Q: The target is ferrous iron transport protein A, from bacteria: MTLDKAKRGQLIEILNIPDSSIRAQAIRLGICEGARLICAEKLPAGPIVLQNKMQEVAIGRRLAETIEVKAV

The starting nanobody, numbered sequentially along its chain: QVQLVESGGGPVEAGGSLRLSCAASGRTSSTYDLAWFRQAPGKEREFLSVLYWSADITSIADSVKGRFTMSRDPAKITVYLQMNGLKPEDTAVYYCAAFPSDSYGIVQYAKDYDDWGQGTQVTVSS

Folding the sequences together gives this model.
């Protein structure tokens, strides 16, 4: 599924970040293939908020539609 | 387009506090999330915090968690950054920025923002 389909409270694993520029930047925030994060918030028509142990990252809705994830 | 005006910067002694304000205005009532960044001399802009406007939920970067808090005044479309326990390394220009609801970006990345204020200088002396 794509990240925009995640539900609040769901633990997800990143499978693919197709945009290479985004992938390179996201690594610094702990967002990479194989990373596990909780969907902390899913704002109406807004960002998907992800958390891991280290930090919180918010992904714009259009970008979230391109990122492949799976439920854990 | 959104217009952003920061205020509240200035000199402060180490250990002191400041409260920054950012007033947002614009023609459209589009939903924006408002963020604070700072830029120290010779460095890139650093994400500090964001307020997700529709839910009144804030996120604070780990580097300032426990010292900085963010809040809003919904009547004025104004956000605040309360800064406590200030240190000389907090010296920077502080910027307000707007993240649009349909962004193809990441909230924590300065390059994904198009709408910025002019900034307010915070100088922390020892």
């Amino acid at each position: 599924m794509t990240l925009d389909k995640a539900k609040r409270g769901q633990l997800i694993e990143i499978l693919n970040i197709p945009d290479s520029s985004i992938r390179a930047q996201a690594i610094r925030l702990g967002i990479c293939e194989g990373a596990r994060l909780i969907c902390a918030e899913k704002l109406p028509a807004g960002p998907i908020v992800l958390q891991n142990k280290m930090q919180e990252v918010a992904i714009g809705r259009r970008l979230a539609e391109t990122i492949e994830v799976k439920a854990v | 387009q959104v217009q952003l005006v920061e205020s509240g910067g200035g000199p402060v002694e180490a250990g002191g506090s400041l409260r920054l304000s950012c007033a947002a205005s614009g023609r459209t009532s589009s939903t924006y999330d408002l963020a604070w960044f700072r830029q120290a001399p010779g460095k890139e802009r650093e994400f500090l915090s964001v307020l997700y406007w529709s839910a009144d939920i804030t996120s604070i970067a780990d580097s300032v968690k426990g010292r900085f808090t963010m809040s809003r005044d919904p009547a004025k479309i104004t956000v605040y950054l309360q800064m406590n326990g200030l240190k000389p390394e907090d010296t920077a220009v502080y910027y307000c920025a707007a993240f649009p609801s349909d962004s193809y970006g990441i909230v924590q990345y300065a390059k994904d923002y198009d709408d910025w204020g002019q900034g307010t200088q915070v100088t922390v002396s020892s």

A: All structures and binding effects here are computed predictions, not experimental measurements.

Q: Round 1 makes G105->L in the binder's CDR3. What does the glycine do, and how does leucine fare?

A: G105 forms a backbone-to-backbone hydrogen bond with target G60. Leucine is predicted to weaken binding greatly, leaving no reliable pose. With the two backbones so close, there may be no room for a side chain. The starting design remains the reference, the best so far.

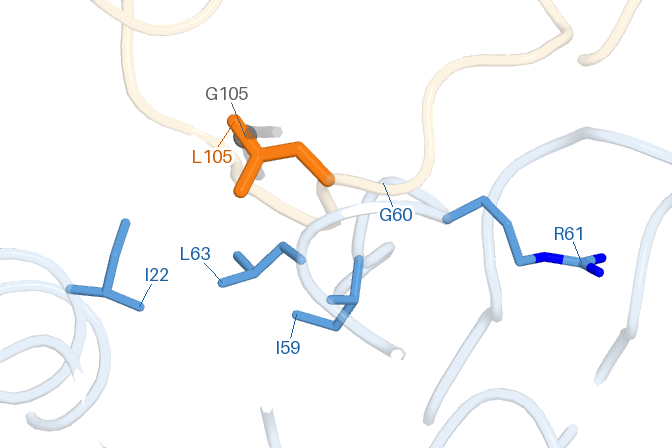
G105->L overlaid on the reference pose near target I59, G60 and L63, with the old residue gray, the new one orange and the target's residues blue. Only one of the repeated predictions is pictured each time, with dashes for its possible hydrogen bonds; a bond that most other predictions lack is treated as absent in the text.

Q: What about D33->R, in CDR1, for round 2?

A: D33 only grazes target P47. The variant ranks far worse and cannot be placed with confidence. So faint a contact explains little, though a long, positive side chain replacing a short, negative one could disturb the binder's own loops.

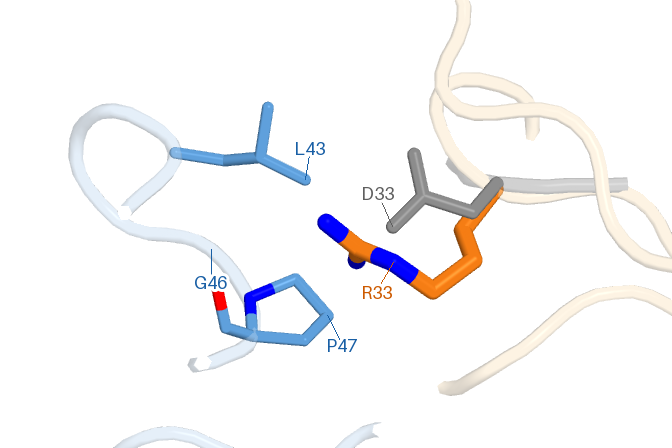
D33->R overlaid on the reference pose, with target L43, G46 and P47.

Q: Round 3 adds a hydroxyl with F99->Y in CDR3. What follows?

A: F99 rests against target P47 and G60. With tyrosine, the modelled interface deteriorates. The ring keeps both contacts and gains a hydrogen bond to the backbone of G60, but that bond may not repay the cost of taking the hydroxyl out of water.

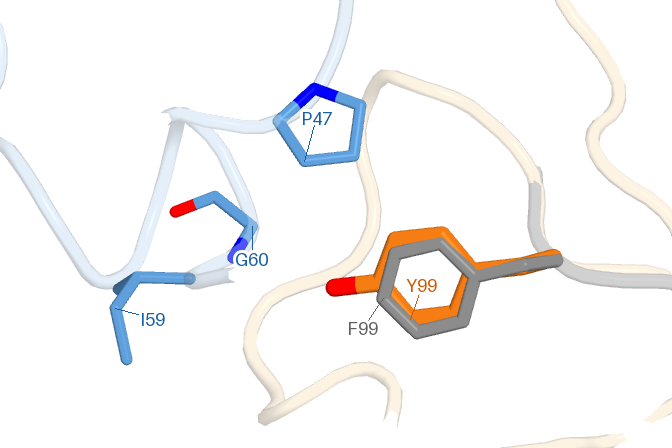
F99->Y beside target P47, I59 and G60.

Q: Round 4 tries G105->D. How does aspartate do?

A: It replaces the glycine that pairs with the backbone of target G60, and it is predicted to be very damaging. No dependable pose emerges. Since greasy leucine and charged aspartate fare alike, the likely issue is having a side chain at all, whether through crowding or lost backbone freedom.

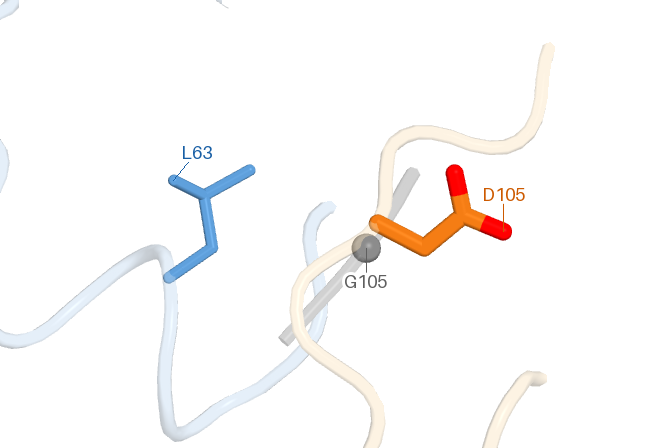
G105->D near target L63.

Q: Round 5 combines D33->Y and G105->Y. What happens?

A: D33 brushes target P47, while G105 hydrogen-bonds to target G60. The pair ranks far worse, with no trustworthy placement. Losing the glycine could be enough, given the earlier rounds, but neither tyrosine is tested alone.

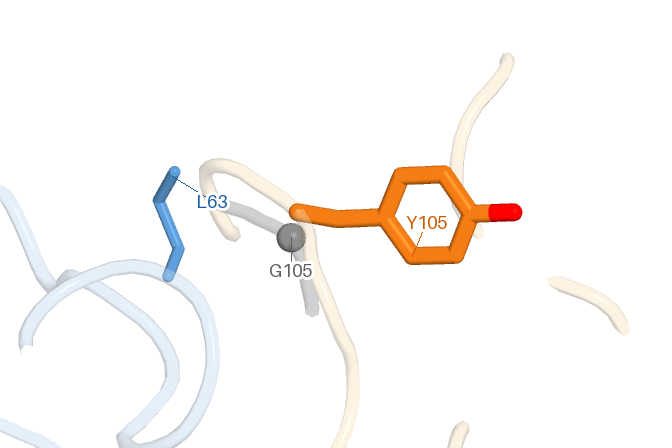
G105->Y near target L63.

Q: And S103->G with G105->D, both in CDR3, in round 6?

A: The backbones of S103 and G105 bond to those of target R62 and G60, respectively. The modelled interface deteriorates sharply, and the pose becomes uncertain. G105->D does that by itself, so all we learn about S103->G is that it offers no rescue.

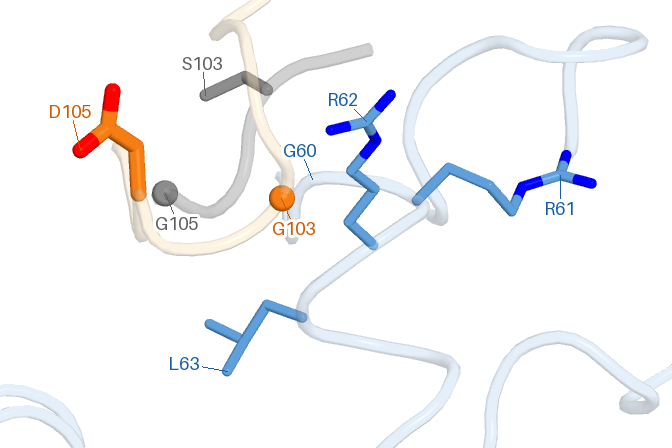
S103->G and G105->D alongside target G60, R61, R62 and L63.

Q: Round 7 moves to CDR2 with A55->Y. What does a larger residue do there?

A: A55 makes only glancing contact with target L43. Tyrosine is predicted to weaken binding. It lies against target L43 and P44 and hydrogen-bonds to the backbone of P44, so the contacts alone do not explain the decline.

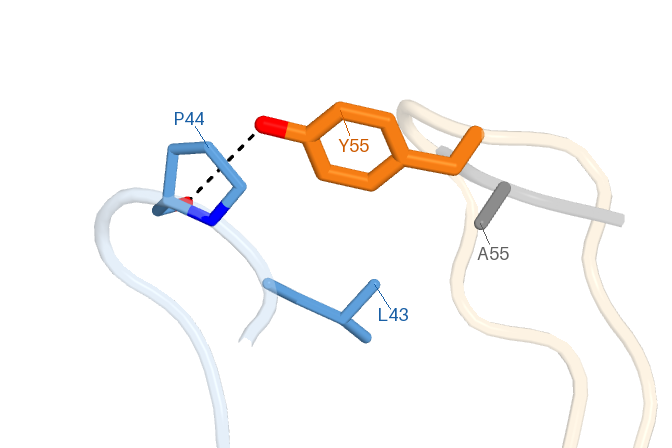
A55->Y next to target L43 and P44.

Q: How does round 8 go, with D102->E and G105->Y in CDR3?

A: D102 just reaches target R62, and G105 makes its backbone bond to target G60. This combination ranks far worse and has no convincing pose. Glutamate preserves the charge, which leaves the lost glycine as the likelier cause, though the two effects are not separated.

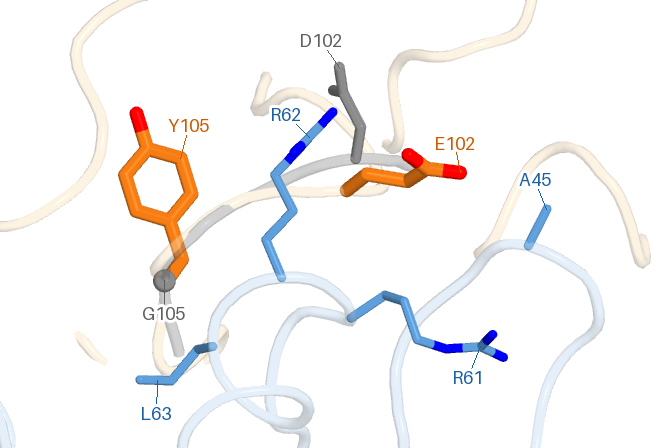
D102->E and G105->Y with target A45, R61, R62 and L63.

Q: Round 9 brings two charges into CDR3, S103->D and I106->K. What is the result?

A: S103 bonds through its backbone to target R62, and I106 nestles against target L29 and I59. Together the mutations are predicted to be severely damaging, and the binder finds no clear position. Lysine's charge would plausibly be unwelcome on that hydrophobic patch, but the aspartate may contribute too.

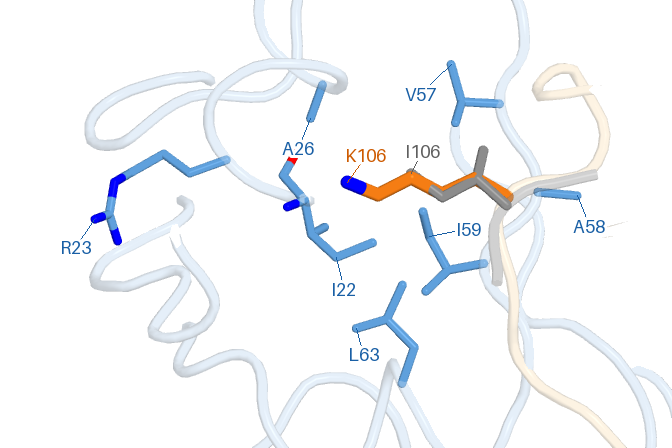
I106->K overlaid on the reference pose, among target I22, A26, I59 and L63.

Q: Round 10 pairs S59->Y in CDR2 with F99->M in CDR3. How do they compare with the reference?

A: S59 skims target E56, and F99 lies on target P47 and G60. The variant ranks far worse, without a credible pose. Flexible methionine may be a poor substitute for a flat ring, or tyrosine may crowd E56; this round cannot tell which.

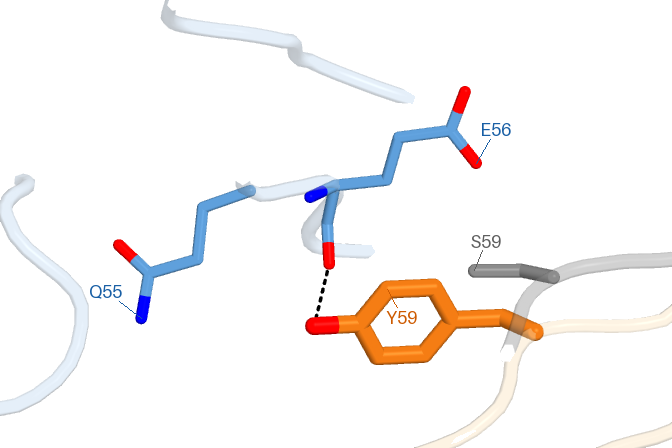
S59->Y near target Q55 and E56.

Q: What does K111->T, in CDR3, do in round 11?

A: K111 leans on target Q25, in a helix, and hydrogen-bonds to it. Threonine is predicted to be tolerated, ranking about the same. It has no steady contact with the target, while binder D102 now presses against target R62. The lysine's bond may be worth little, or the new contact may offset its loss. The reference keeps K111.

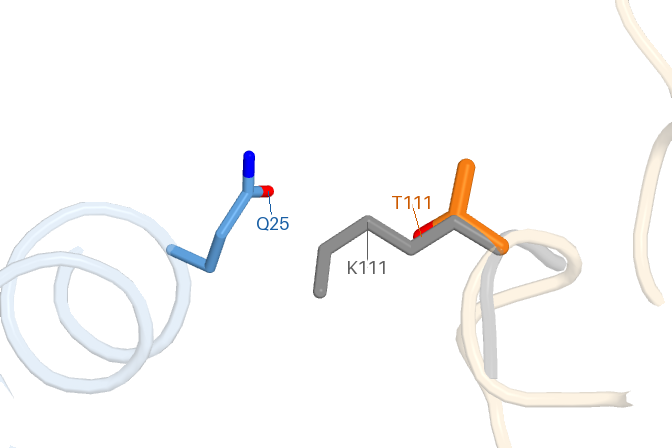
K111->T beside target Q25.

Q: Round 12 shortens a CDR3 side chain with Q108->N. Does it matter?

A: Q108 sits against target V57 and hydrogen-bonds to the backbone of target A58, on a strand. Asparagine ranks worse. It retains both contacts and adds a bond to the backbone of target E56, so no lost contact accounts for this. Perhaps the shorter chain reaches the strand less comfortably.

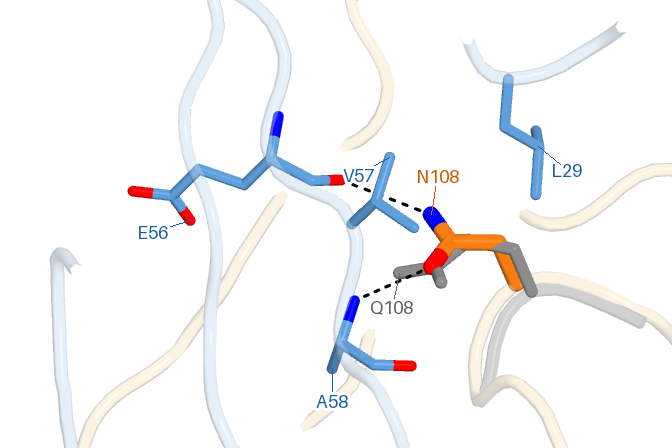
Q108->N with target L29, E56, V57 and A58.

Q: Round 13 puts two leucines in CDR3, Y104->L and I106->L. What comes of that?

A: Y104 hydrogen-bonds to target D19 and lies along target R62 and L63, while I106 meets target L29 and I59. The pair is predicted to weaken binding greatly, and no pose is reliable. Leucine lacks tyrosine's ring and hydroxyl and branches differently from isoleucine, so either mutation could spoil the fit.

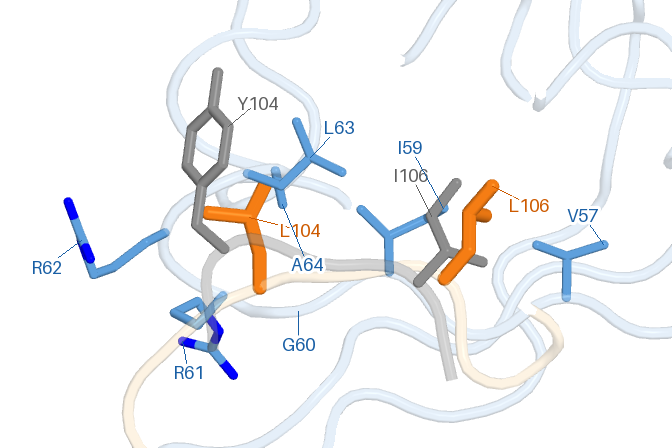
Y104->L and I106->L overlaid on the reference pose, near target I59, R62 and L63.

Q: What of S54->T in CDR2 together with I106->K, in round 14?

A: S54 lightly touches target L43 and P44, and I106 rests on target L29 and I59. The design ranks far worse, with its placement unresolved. I106->K is shared with round 9, which strengthens the suspicion that this spot needs a hydrophobic residue, although the lysine is never tested alone.

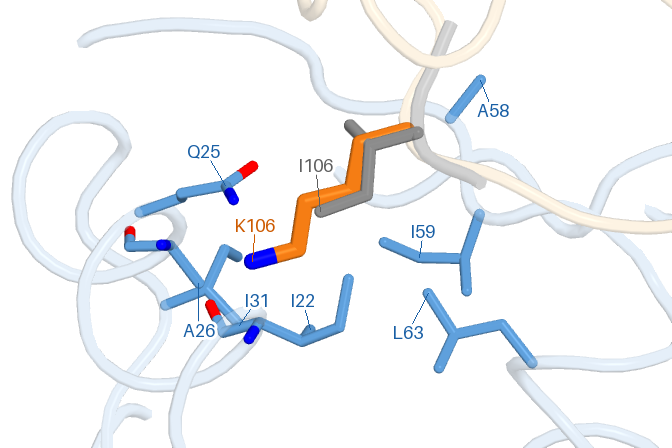
I106->K overlaid on the reference pose, with target I22, A26, I31 and I59.

Q: Round 15 is S101->L in CDR3. How does it rank?

A: S101 has only faint contact with target A45, G46 and R61. The ranking is essentially unchanged. Leucine settles against target G46, and binder D102 against target R62. This position seems to have spare room but little to offer, and the starting design stays the reference.

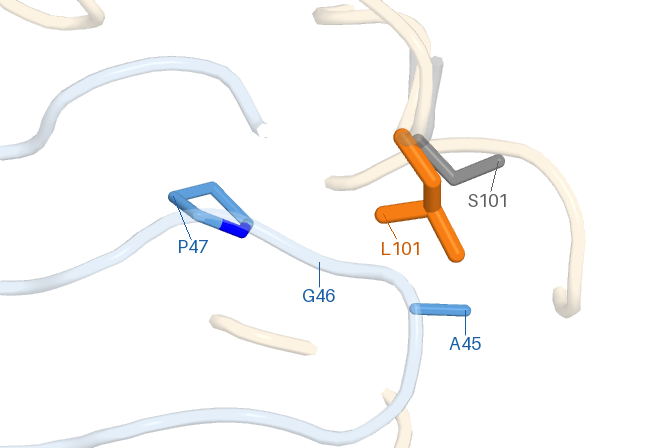
S101->L near target A45, G46 and P47.

Q: Round 16 swaps a large CDR3 residue for a small one, Y109->S. What is the effect?

A: Y109 lies against target Q25 and L29 and hydrogen-bonds to the backbone of Q25. Serine is predicted to strengthen binding substantially, and this variant becomes the reference. S109 hydrogen-bonds to Q25, and other binder residues gain contacts: I106 with target A26, Q108 with target L29, and framework E44 through a salt bridge to target R28. The bulky ring may have been keeping the binder from settling against this helix.

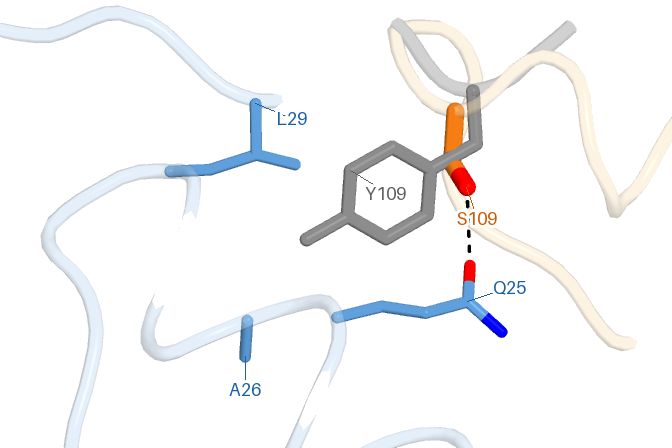
Y109->S beside target Q25, A26 and L29.

Q: Round 17 adds Q108->F and D112->Y to CDR3 of that reference. How do they fare?

A: Q108 now touches target L29 and V57 and bonds to the backbone of target A58, while D112 grazes target I22 and Q25. The modelled interface deteriorates badly, and no pose can be trusted. Phenylalanine cannot make a side-chain hydrogen bond, and either ring might crowd the helix, but their shares are unknown.

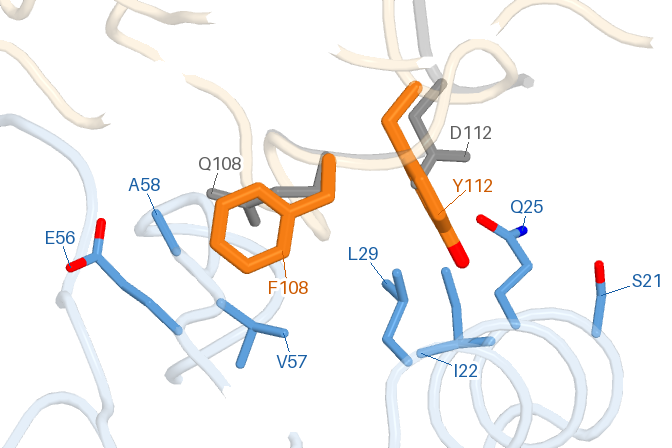
Q108->F and D112->Y overlaid on the reference pose, near target I22, Q25, L29 and V57.

Q: And round 18, with Y52->M in CDR2 and F99->Y in CDR3?

A: Y52 covers target L43, P47, V49 and A58, and F99 contacts target P47 and G60. The pair ranks far worse and yields no settled pose. F99->Y alone did less harm in round 3, so losing the ring at 52 probably adds to the damage, although the reference has changed since then.

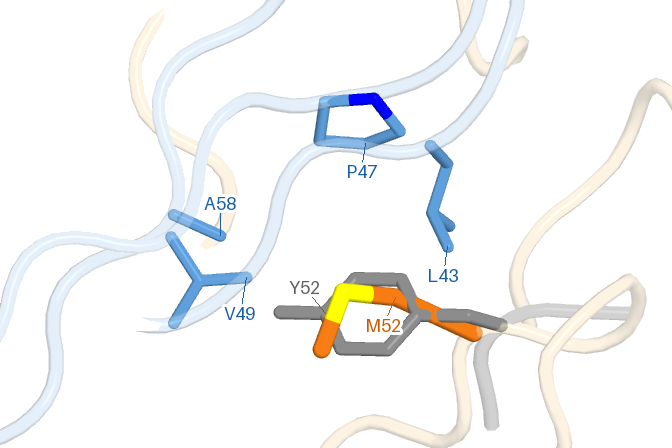
Y52->M with target L43, P47, V49 and A58.

Q: Round 19 combines S54->D in CDR2 with D112->P in CDR3. What happens?

A: S54 just brushes target P44, and D112 does the same to target I22 and Q25. The pair is predicted to be advantageous and joins Y109->S in the reference. D54 has no steady target contact, and P112 only skims Q25, so the shifts lie elsewhere. Binder S103 now meets target G60 and hydrogen-bonds to the backbone of target R61. Meanwhile binder Y52 loses target V49 and A58, and binder F99 loses target P47. Proline might stiffen CDR3 in a favorable shape, but neither mutation can be credited alone.

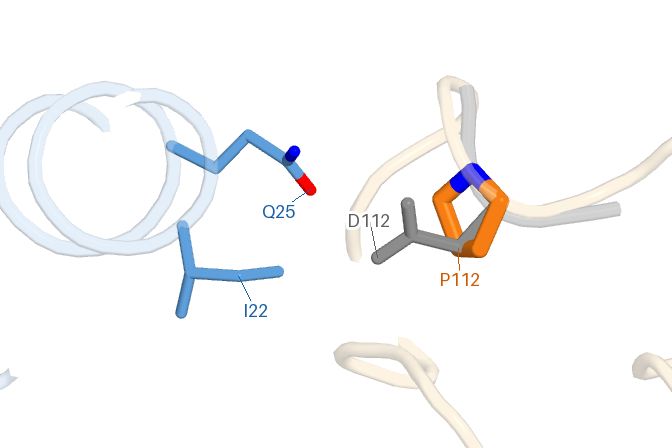
D112->P near target I22 and Q25.

Q: Which design is best overall?

A: The round 19 design, carrying S54->D, Y109->S and D112->P. It ranks far better than the start, and its interface is predicted with confidence.

Its sequence is: QVQLVESGGGPVEAGGSLRLSCAASGRTSSTYDLAWFRQAPGKEREFLSVLYWDADITSIADSVKGRFTMSRDPAKITVYLQMNGLKPEDTAVYYCAAFPSDSYGIVQSAKPYDDWGQGTQVTVSS

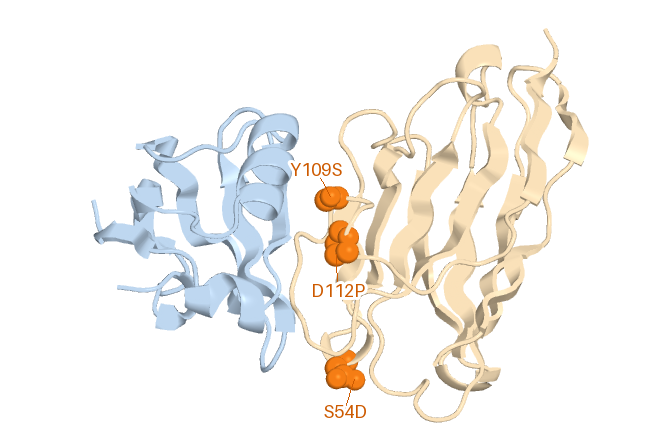
The whole final complex, with the target pale blue, the binder pale orange and the side chains that differ from the start as orange spheres.

Q: What does this target want from a binder?

A: The predictions favor a CDR3 that lays its backbone along the target's, with binder V107 pairing with target A58, G105 with G60, and S103 with R61 through L63. Position 105 favors glycine, since every variant replacing it ranks far worse.

Around that backbone, the best design uses hydrophobic and aromatic side chains. Binder I106 sits against target Q25, A26 and I59, and binder Y104 covers target I22, R62 and L63 while bonding to D19. Binder Y52 rests on target L43 and P47, and binder F99 on target G60. The case for keeping Y52, Y104 and I106 comes from paired mutations, so it is less certain.

Among the polar positions, the predictions prefer glutamine to asparagine at 108 and small serine to tyrosine at 109, facing target Q25. Binder E44 and S59 add polar links to target R28 and E56. Positions 101 and 111 tolerate the mutations tried, while D54 and P112 are favored as a pair.

The predictions argue against a side chain at 105, arginine at 33, tyrosine at 55 or 99, and probably a charge at 106. They favor fit over added contacts: several variants gain a hydrogen bond yet rank worse, whereas the large predicted gain comes from making a side chain smaller.